Side-chain choices in a minibinder against an XRE family regulator

The binder covered a largely helical surface of its target, an XRE family transcriptional regulator from Enterobacterales. On this surface, a hydrophobic patch of isoleucine, leucine and phenylalanine side chains lay alongside polar and charged residues, several of them acidic.

Target sequence: MSNNLNSNGYPEEMAEDIDLQRAERIKKAILGKFTYERMEELSGINIGTLKRIANAQRDAKISELEKIAEITQTDIFELIFGSSNSDIYDSSKRFFETRSKDAAQAAHFIIYNLRTLDDEDILCLGRVSSALQTATTSRKWDELFGKKKG

Starting binder, 67 residues: MTFEEFVEEILEKLREFYPEDDPDFKKLLKEVEKLVEDFKKNGGSEEFYKQRVFDLIKAFLEKKANQ

A model of the two together, with the target as the first chain:
């Protein structure tokens, strides 16, 4: 009767090791062209597994990523990392369209200045940005759910 | 894509985010190099070796996310 779920003894950091952004990219790739049922038919990957992968409840294996990338005609490294020229362009456009005017202007200024900053200053901004991202992510989870889960 | 092509592509992507003098990244590169050498010497399933590399990269990314 040593079930770690009851005592919260299963480390929550291990559950948080699943990359939420990678799972969202996989979900978008599948549902942008198919249903989970159709993807199961095309890939042979069980529909329950597809849903768990897409909802960050289970990491995809590389073999599953290869099948998903092939069928959806996406770059497997885009699924893994999210970095492609096309994704960067689309993300930047949507980002500026969805921000307040002041936030969009500030972001533009930051991006523009990256082109002229030296490496030492860019590294400094990177450390600040990481700290802010961590604080913002934690605050948004609290606001959306009113409590922390895992 | 072949195992060696996979390794080259995925490492090229990582170099966009991590400098080569990062000690954790250096350790990752050394571990991946060992897997490439093992594959070249002993052969085997490209899928198995791709998964082993992917697992190393996931552990590296998780370590970086917790710093």
């Amino acid at each position: 009767m040593s079930n770690n779920l009851n005592s919260n003894g299963y480390p929550e950091e291990m559950a948080e090791d699943i990359d939420l952004q990678r799972a969202e990219r996989i979900k978008k790739a599948i549902l942008g062209k198919f249903t989970y049922e159709r993807m199961e038919e095309l890939s042979g990957i069980n529909i329950g597994t597809l849903k768990r992968i897409a909802n960050a409840q289970r990491d995809a294996k590389i073999s599953e990523l290869e099948k998903i990338a092939e069928i959806t005609q996406t770059d497997i490294f885009e699924l893994i990392f999210g970095s492609s020229n096309s994704d960067i362009y689309d993300s930047s456009k949507r980002f500026f369209e969805t921000r307040s005017k002041d936030a969009a202007q500030a972001a533009h200024f930051i991006i523009y200045n990256l082109r002229t900053l030296d490496d030492e200053d860019i590294l400094c901004l990177g450390r600040v940005s990481s700290a802010l991202q961590t604080a913002t992510t934690s605050r948004k989870w609290d606001e959306l759910f009113g409590k922390k889960k895992g | 894509m072949t195992f060696e092509e996979f390794v080259e592509e995925i490492l090229e992507k990582l170099r966009e985010f991590y400098p080569e003098d990062d000690p954790d990244f250096k350790k990752l590169l050394k571990e991946v190099e060992k897997l490439v050498e093992d594959f070249k010497k002993n052969g085997g399933s490209e899928e198995f070796y791709k998964q082993r590399v992917f697992d190393l990269i996931k552990a590296f990314l998780e370590k970086k996310a917790n710093q």

The binder engaged mainly through helices 1 and 3. Helix 1 lay chiefly against target F77 and F81, while helix 3 covered target I62, L65, I80 and F81 and made polar contacts with D59, S63 and E66. All structures here were predicted, and each binding outcome was computed from those structures rather than measured. Each round made one mutation in the parent sequence, meaning the best design so far, and was judged against it.

1. F54L shortened a residue of binder helix 3 whose ring had rested on target I62, L65 and I80. Predicted binding was reduced, and the parent sequence was kept. The variant could not be placed reliably on the target. Leucine, although hydrophobic, was probably too small to span those three side chains.

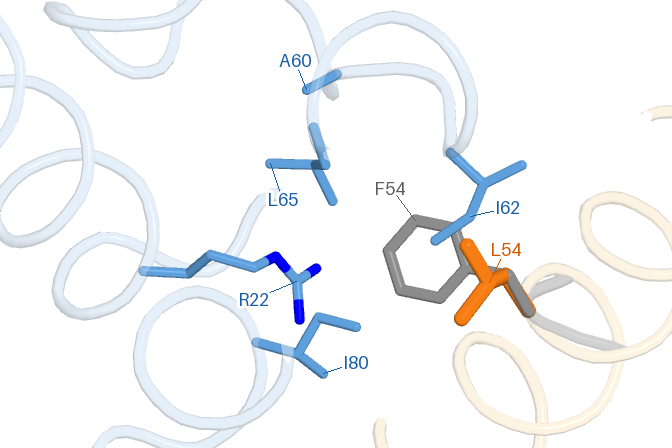
F54L laid onto the parent's pose, with the old side chain in gray, the new one in orange, and target R22, A60, I62, L65 and I80 in blue. Only one of the repeated predictions is pictured each time, with dashes for its possible hydrogen bonds; a bond that most other predictions lack is treated as absent in the text.

2. I10A trimmed a residue of binder helix 1 that had touched target F77 and F81. The modelled interface improved, and this variant became the parent sequence. Alanine still reached both rings, and the binder shifted so that its F6 met target I80 and its K58 met target R22. The smaller side chain may have let the helices settle more snugly.

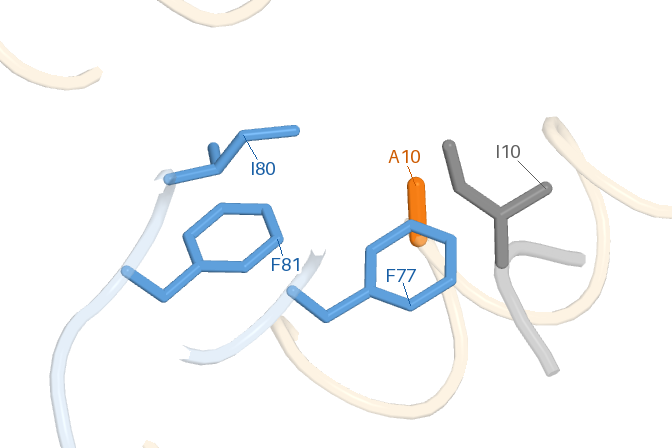
I10A beside target F77, I80 and F81.

3. F54R put arginine in place of the binder ring that lay across target I62, L65 and I80. Predicted affinity fell sharply, so F54 stayed. No dependable binding arrangement emerged, plausibly because burying a charge among hydrophobic side chains was costly.

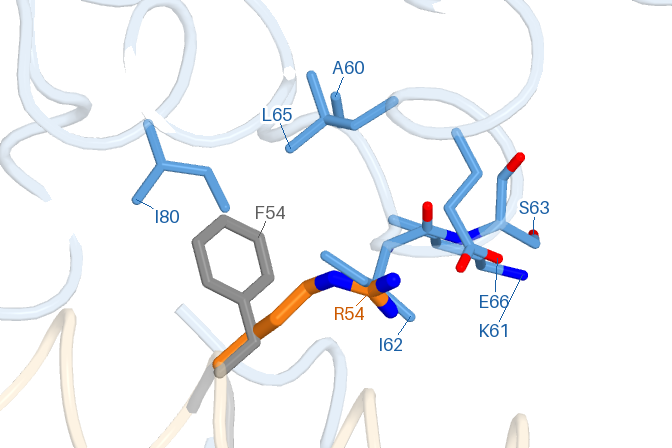
F54R overlaid on the parent's pose, near target I62, L65, E66 and I80.

4. E47Y replaced a glutamate of binder helix 3 that had hydrogen-bonded to target S63. The mutation was predicted to impair binding severely and was dropped. The binder's placement became uncertain, and the bulky ring may have fitted poorly at this polar site.

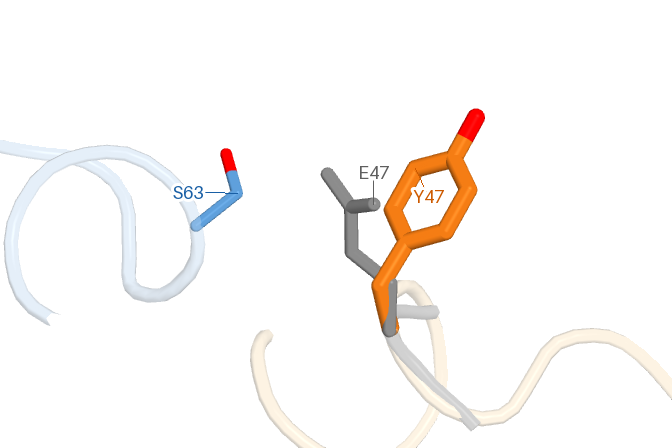
E47Y superimposed on the parent's pose, with target S63.

5. F6V exchanged a ring on binder helix 1, in contact with target I62, F77 and I80, for valine. The modelled interface deteriorated greatly, and F6 was retained. The prediction gave no trustworthy complex. A short, branched side chain probably could not bridge these parts of the hydrophobic patch.

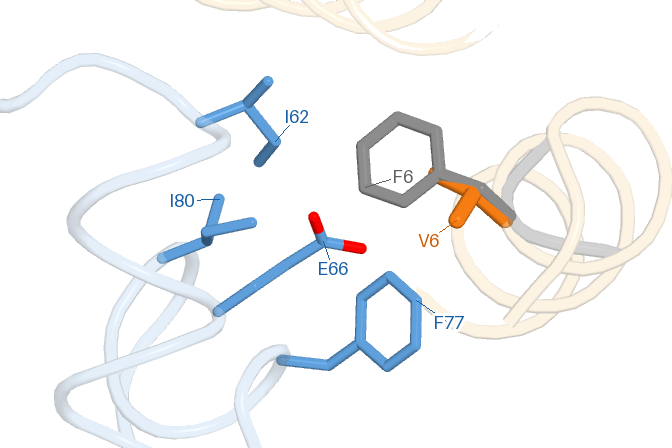
F6V laid onto the parent's pose, among target I62, E66, F77 and I80.

6. E62F substituted phenylalanine for a glutamate of binder helix 3 that had sat against target D17, another negative charge. Predicted binding was strongly reduced, leaving the parent sequence as it was. No reliable contacts could be read from the model. Any relief of repulsion was presumably outweighed by placing a hydrophobic ring in charged surroundings.

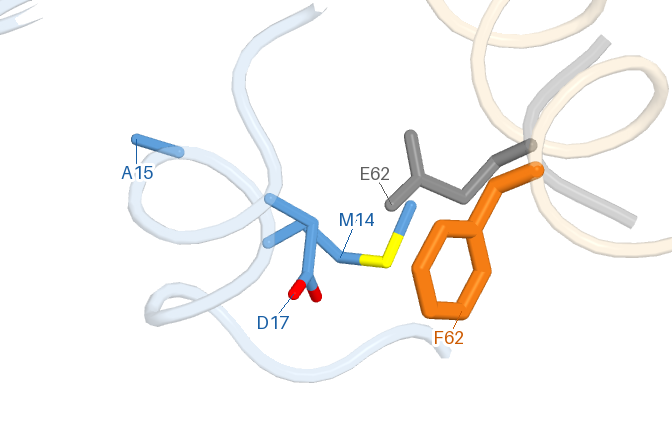
E62F with target M14, A15 and D17.

7. K58V removed a lysine of binder helix 3 that had formed a salt bridge with target D59 and leaned on target R22. A large fall in predicted affinity followed, and K58 was kept. Where the variant would sit was unclear, but valine likely lacked both the reach and the charge for those contacts.

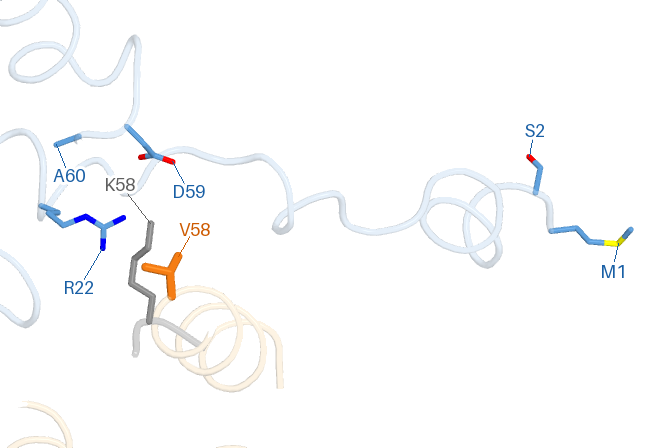
K58V with target R22, D59 and A60.

8. Q67H altered the binder's C-terminal residue, which had made no persistent contact with the target. Predicted binding was essentially unchanged, and the mutation was not carried forward. Although the binder shifted, histidine found no lasting partner either, suggesting that this position contributed little.

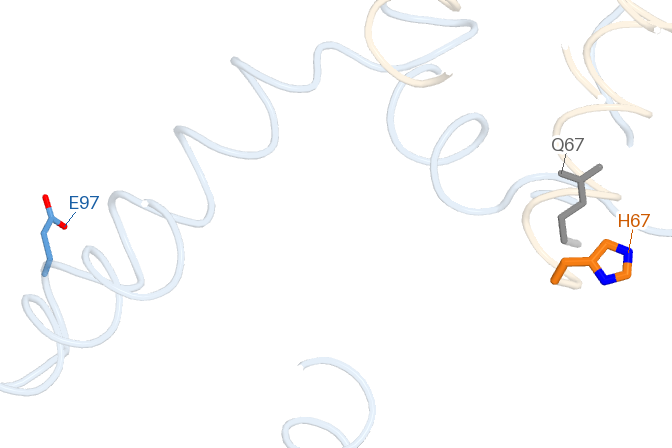
Q67H with target E97.

9. K50F placed a ring where a lysine of binder helix 3 had touched target I62 and formed a salt bridge with target E66. The modelled interface deteriorated markedly, so the lysine remained. The variant had no well-defined position on the target. Hydrophobic bulk apparently could not stand in for the charge pair.

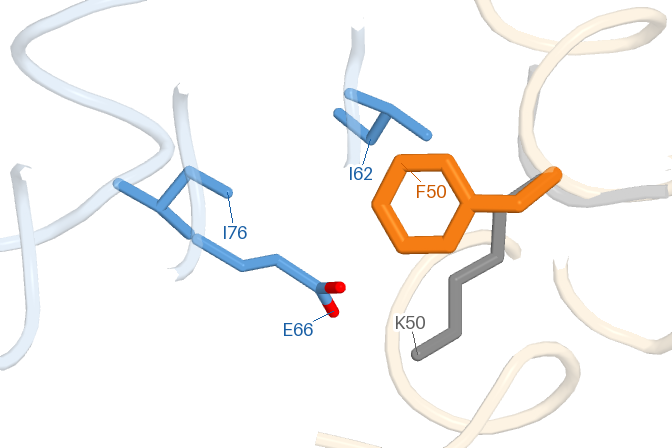
K50F overlaid on the parent's pose, beside target I62, E66 and I76.

10. F17R changed a residue of binder helix 1 that had only grazed target S91. Predicted affinity rose substantially, and F17R joined I10A in the parent sequence. Arginine lay against target F81 and hydrogen-bonded to the backbone of target G82, while binder K13 regained contact with target F77 in the shifted complex. Arginine probably suited this boundary because its long stem could cover a ring while its polar tip reached the adjoining loop.

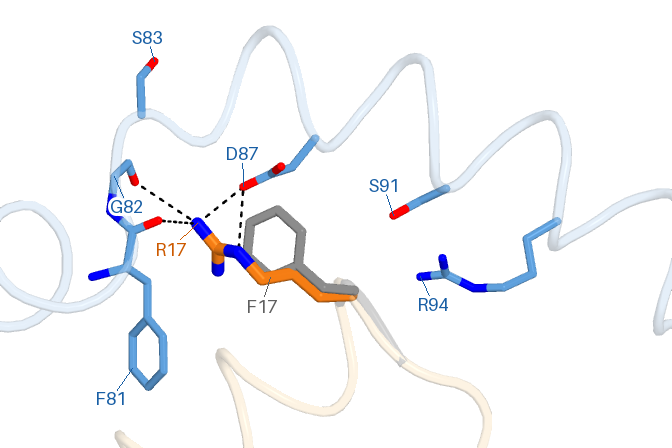
F17R, with the old binder laid onto the new pose, near target F81, G82, S83 and S91.

11. E16N neutralized a glutamate of binder helix 1 that had no regular partner on the target. Predicted affinity stayed about level, and the parent sequence stood. Asparagine likewise made no consistent contact, which probably explained the indifference. Elsewhere, binder K50 lost its close packing against target E66, at no evident cost.

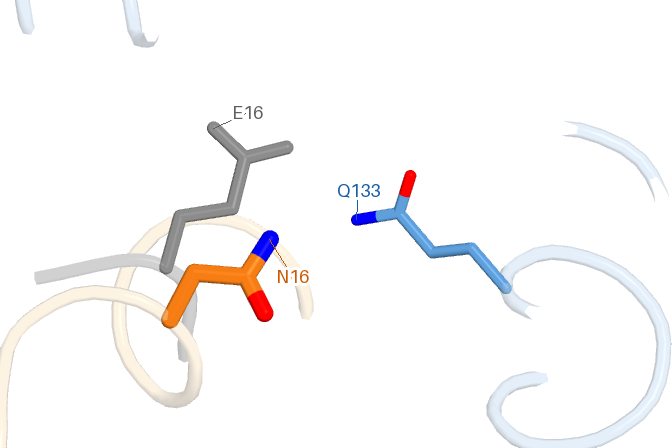
E16N with target Q133.

12. E47T put threonine in place of the binder glutamate that hydrogen-bonded to target S63. The modelled interface was about as good as before, and E47 was retained. Threonine only brushed target I62 and S63, while binder A10 renewed its contact with target F81. The hydrogen bond thus appeared dispensable, pointing to tyrosine's bulk as the likelier problem in round 4.

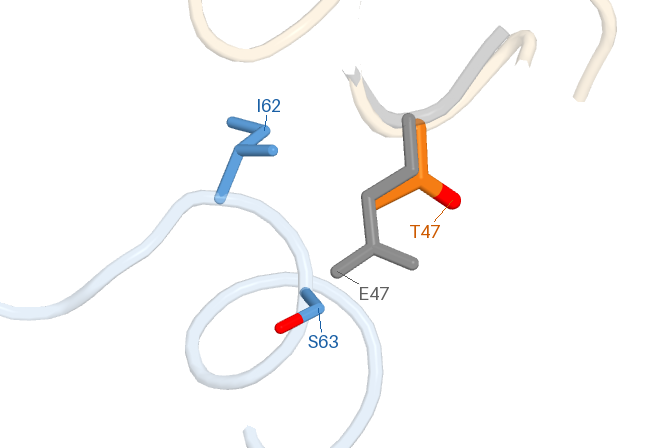
E47T beside target I62 and S63.

13. E62R reversed the charge of the binder glutamate next to target D17. The mutation was predicted to improve binding and entered the parent sequence. As the binder shifted, arginine formed salt bridges with target D19 and D59 and touched target E16 and I18. These attractions, unavailable to phenylalanine in round 6, seemed to outweigh the nearby positive charge of target R22.

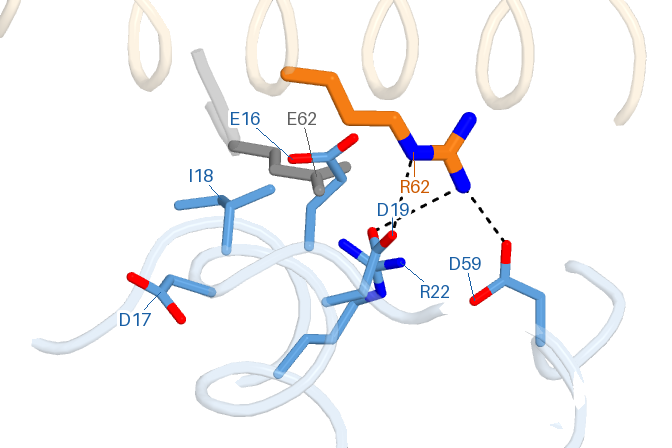
E62R among target E16, D17, I18, D19, R22 and D59.

14. K50S shortened the binder residue that had lain along target I62 and paired with target E66. Predicted binding was greatly reduced, and the mutation was discarded. Serine scarcely reached target I62, and the salt bridge was gone. The binder also moved, so that its R62 lost the bridges to target D19 and D59 and met target D17. Together with round 9, this suggested that the lysine's charge pair helped hold helix 3 in position.

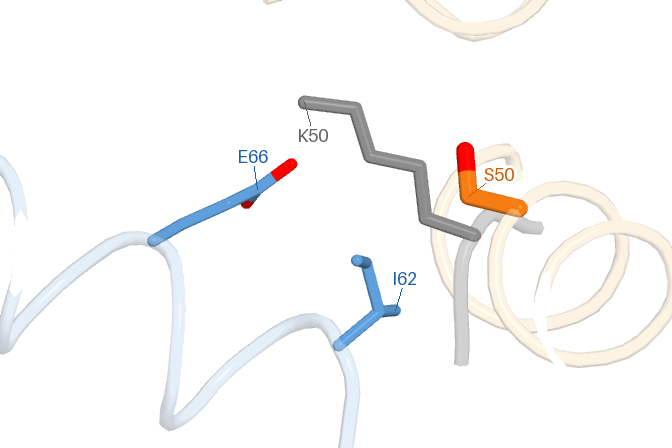
K50S beside target I62 and E66.

15. R62Q put a neutral amide in place of the binder arginine that bridged to target D19 and D59. Predicted affinity fell, so R62 stayed. Glutamine touched target D17 but formed no salt bridges. The gain in round 13 therefore probably came from adding a positive charge, beyond simply removing a negative one.

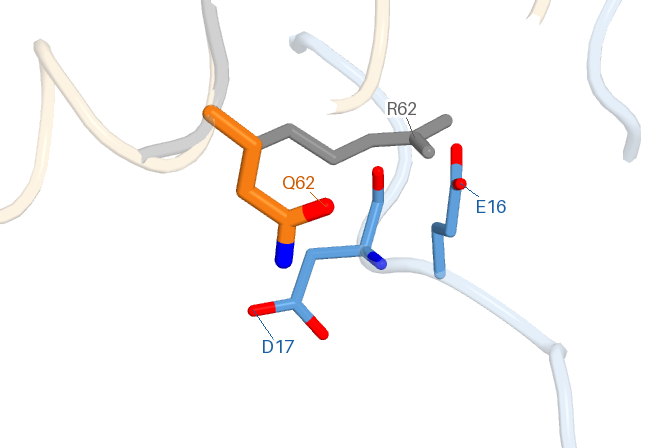
R62Q, with the old binder laid onto the new pose, near target E16 and D17.

16. Q51K replaced a glutamine of binder helix 3 that had nestled against target I62 and hydrogen-bonded to its backbone. The modelled interface deteriorated severely, and Q51 was kept. Lysine made only glancing contact with that isoleucine. In the shifted complex, binder R17 gained a hydrogen bond to the backbone of target F81, but binder R62 lost its salt bridges. The glutamine amide, able to accept a hydrogen bond where a lysine side chain could not, may have fixed the alignment of the helix.

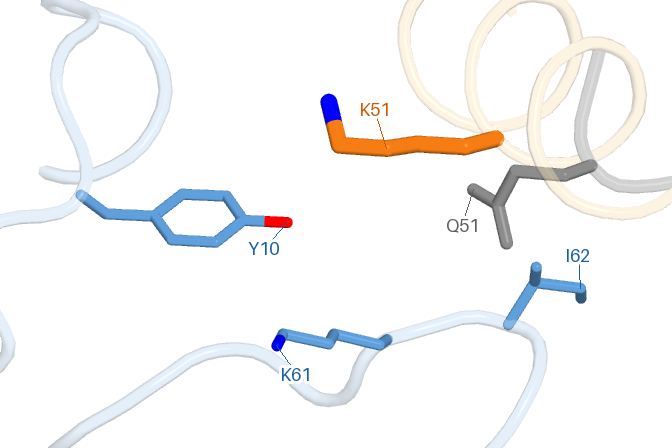
Q51K with target Y10, K61 and I62.

The best design was the parent sequence established in round 13, carrying I10A, F17R and E62R. Its predicted binding was greatly improved over the start, and its interface was modelled with confidence.

Final binder: MTFEEFVEEALEKLRERYPEDDPDFKKLLKEVEKLVEDFKKNGGSEEFYKQRVFDLIKAFLRKKANQ

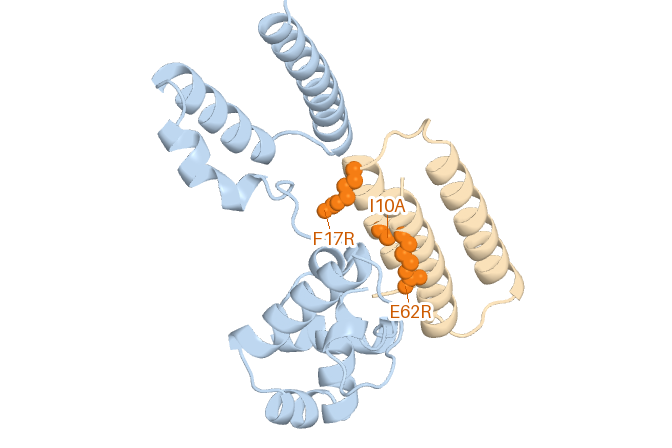
The whole final complex, with the target in pale blue, the binder in pale orange, and the side chains that differ from the start as orange spheres.

Overall, the predictions favored a hydrophobic center with carefully matched side-chain sizes. Phenylalanines at binder positions 6 and 54 covered the patch around target I62 and I80, whereas alanine was preferred to isoleucine at position 10, opposite target F77 and F81. Binder M1, E9, K13, L14, I57 and L61 also covered those two rings, but were never varied.

Around that center, the predictions favored long, positive side chains on the binder: K50 facing target E66, K58 facing target D59, and R62 reaching target D19 and D59. They also favored hydrogen bonds to the target backbone, from binder Q51 to I62 and from binder R17 to G82 and S83. Binder positions 16 and 67 tolerated the substitutions tried, and position 47 accepted threonine. The changes to avoid, by these predictions, were shrinking the rings at binder positions 6 and 54, burying a charge at 54, putting aromatic side chains at 47, 50 or 62, giving up the salt bridges, and trading the amide at 51 for lysine.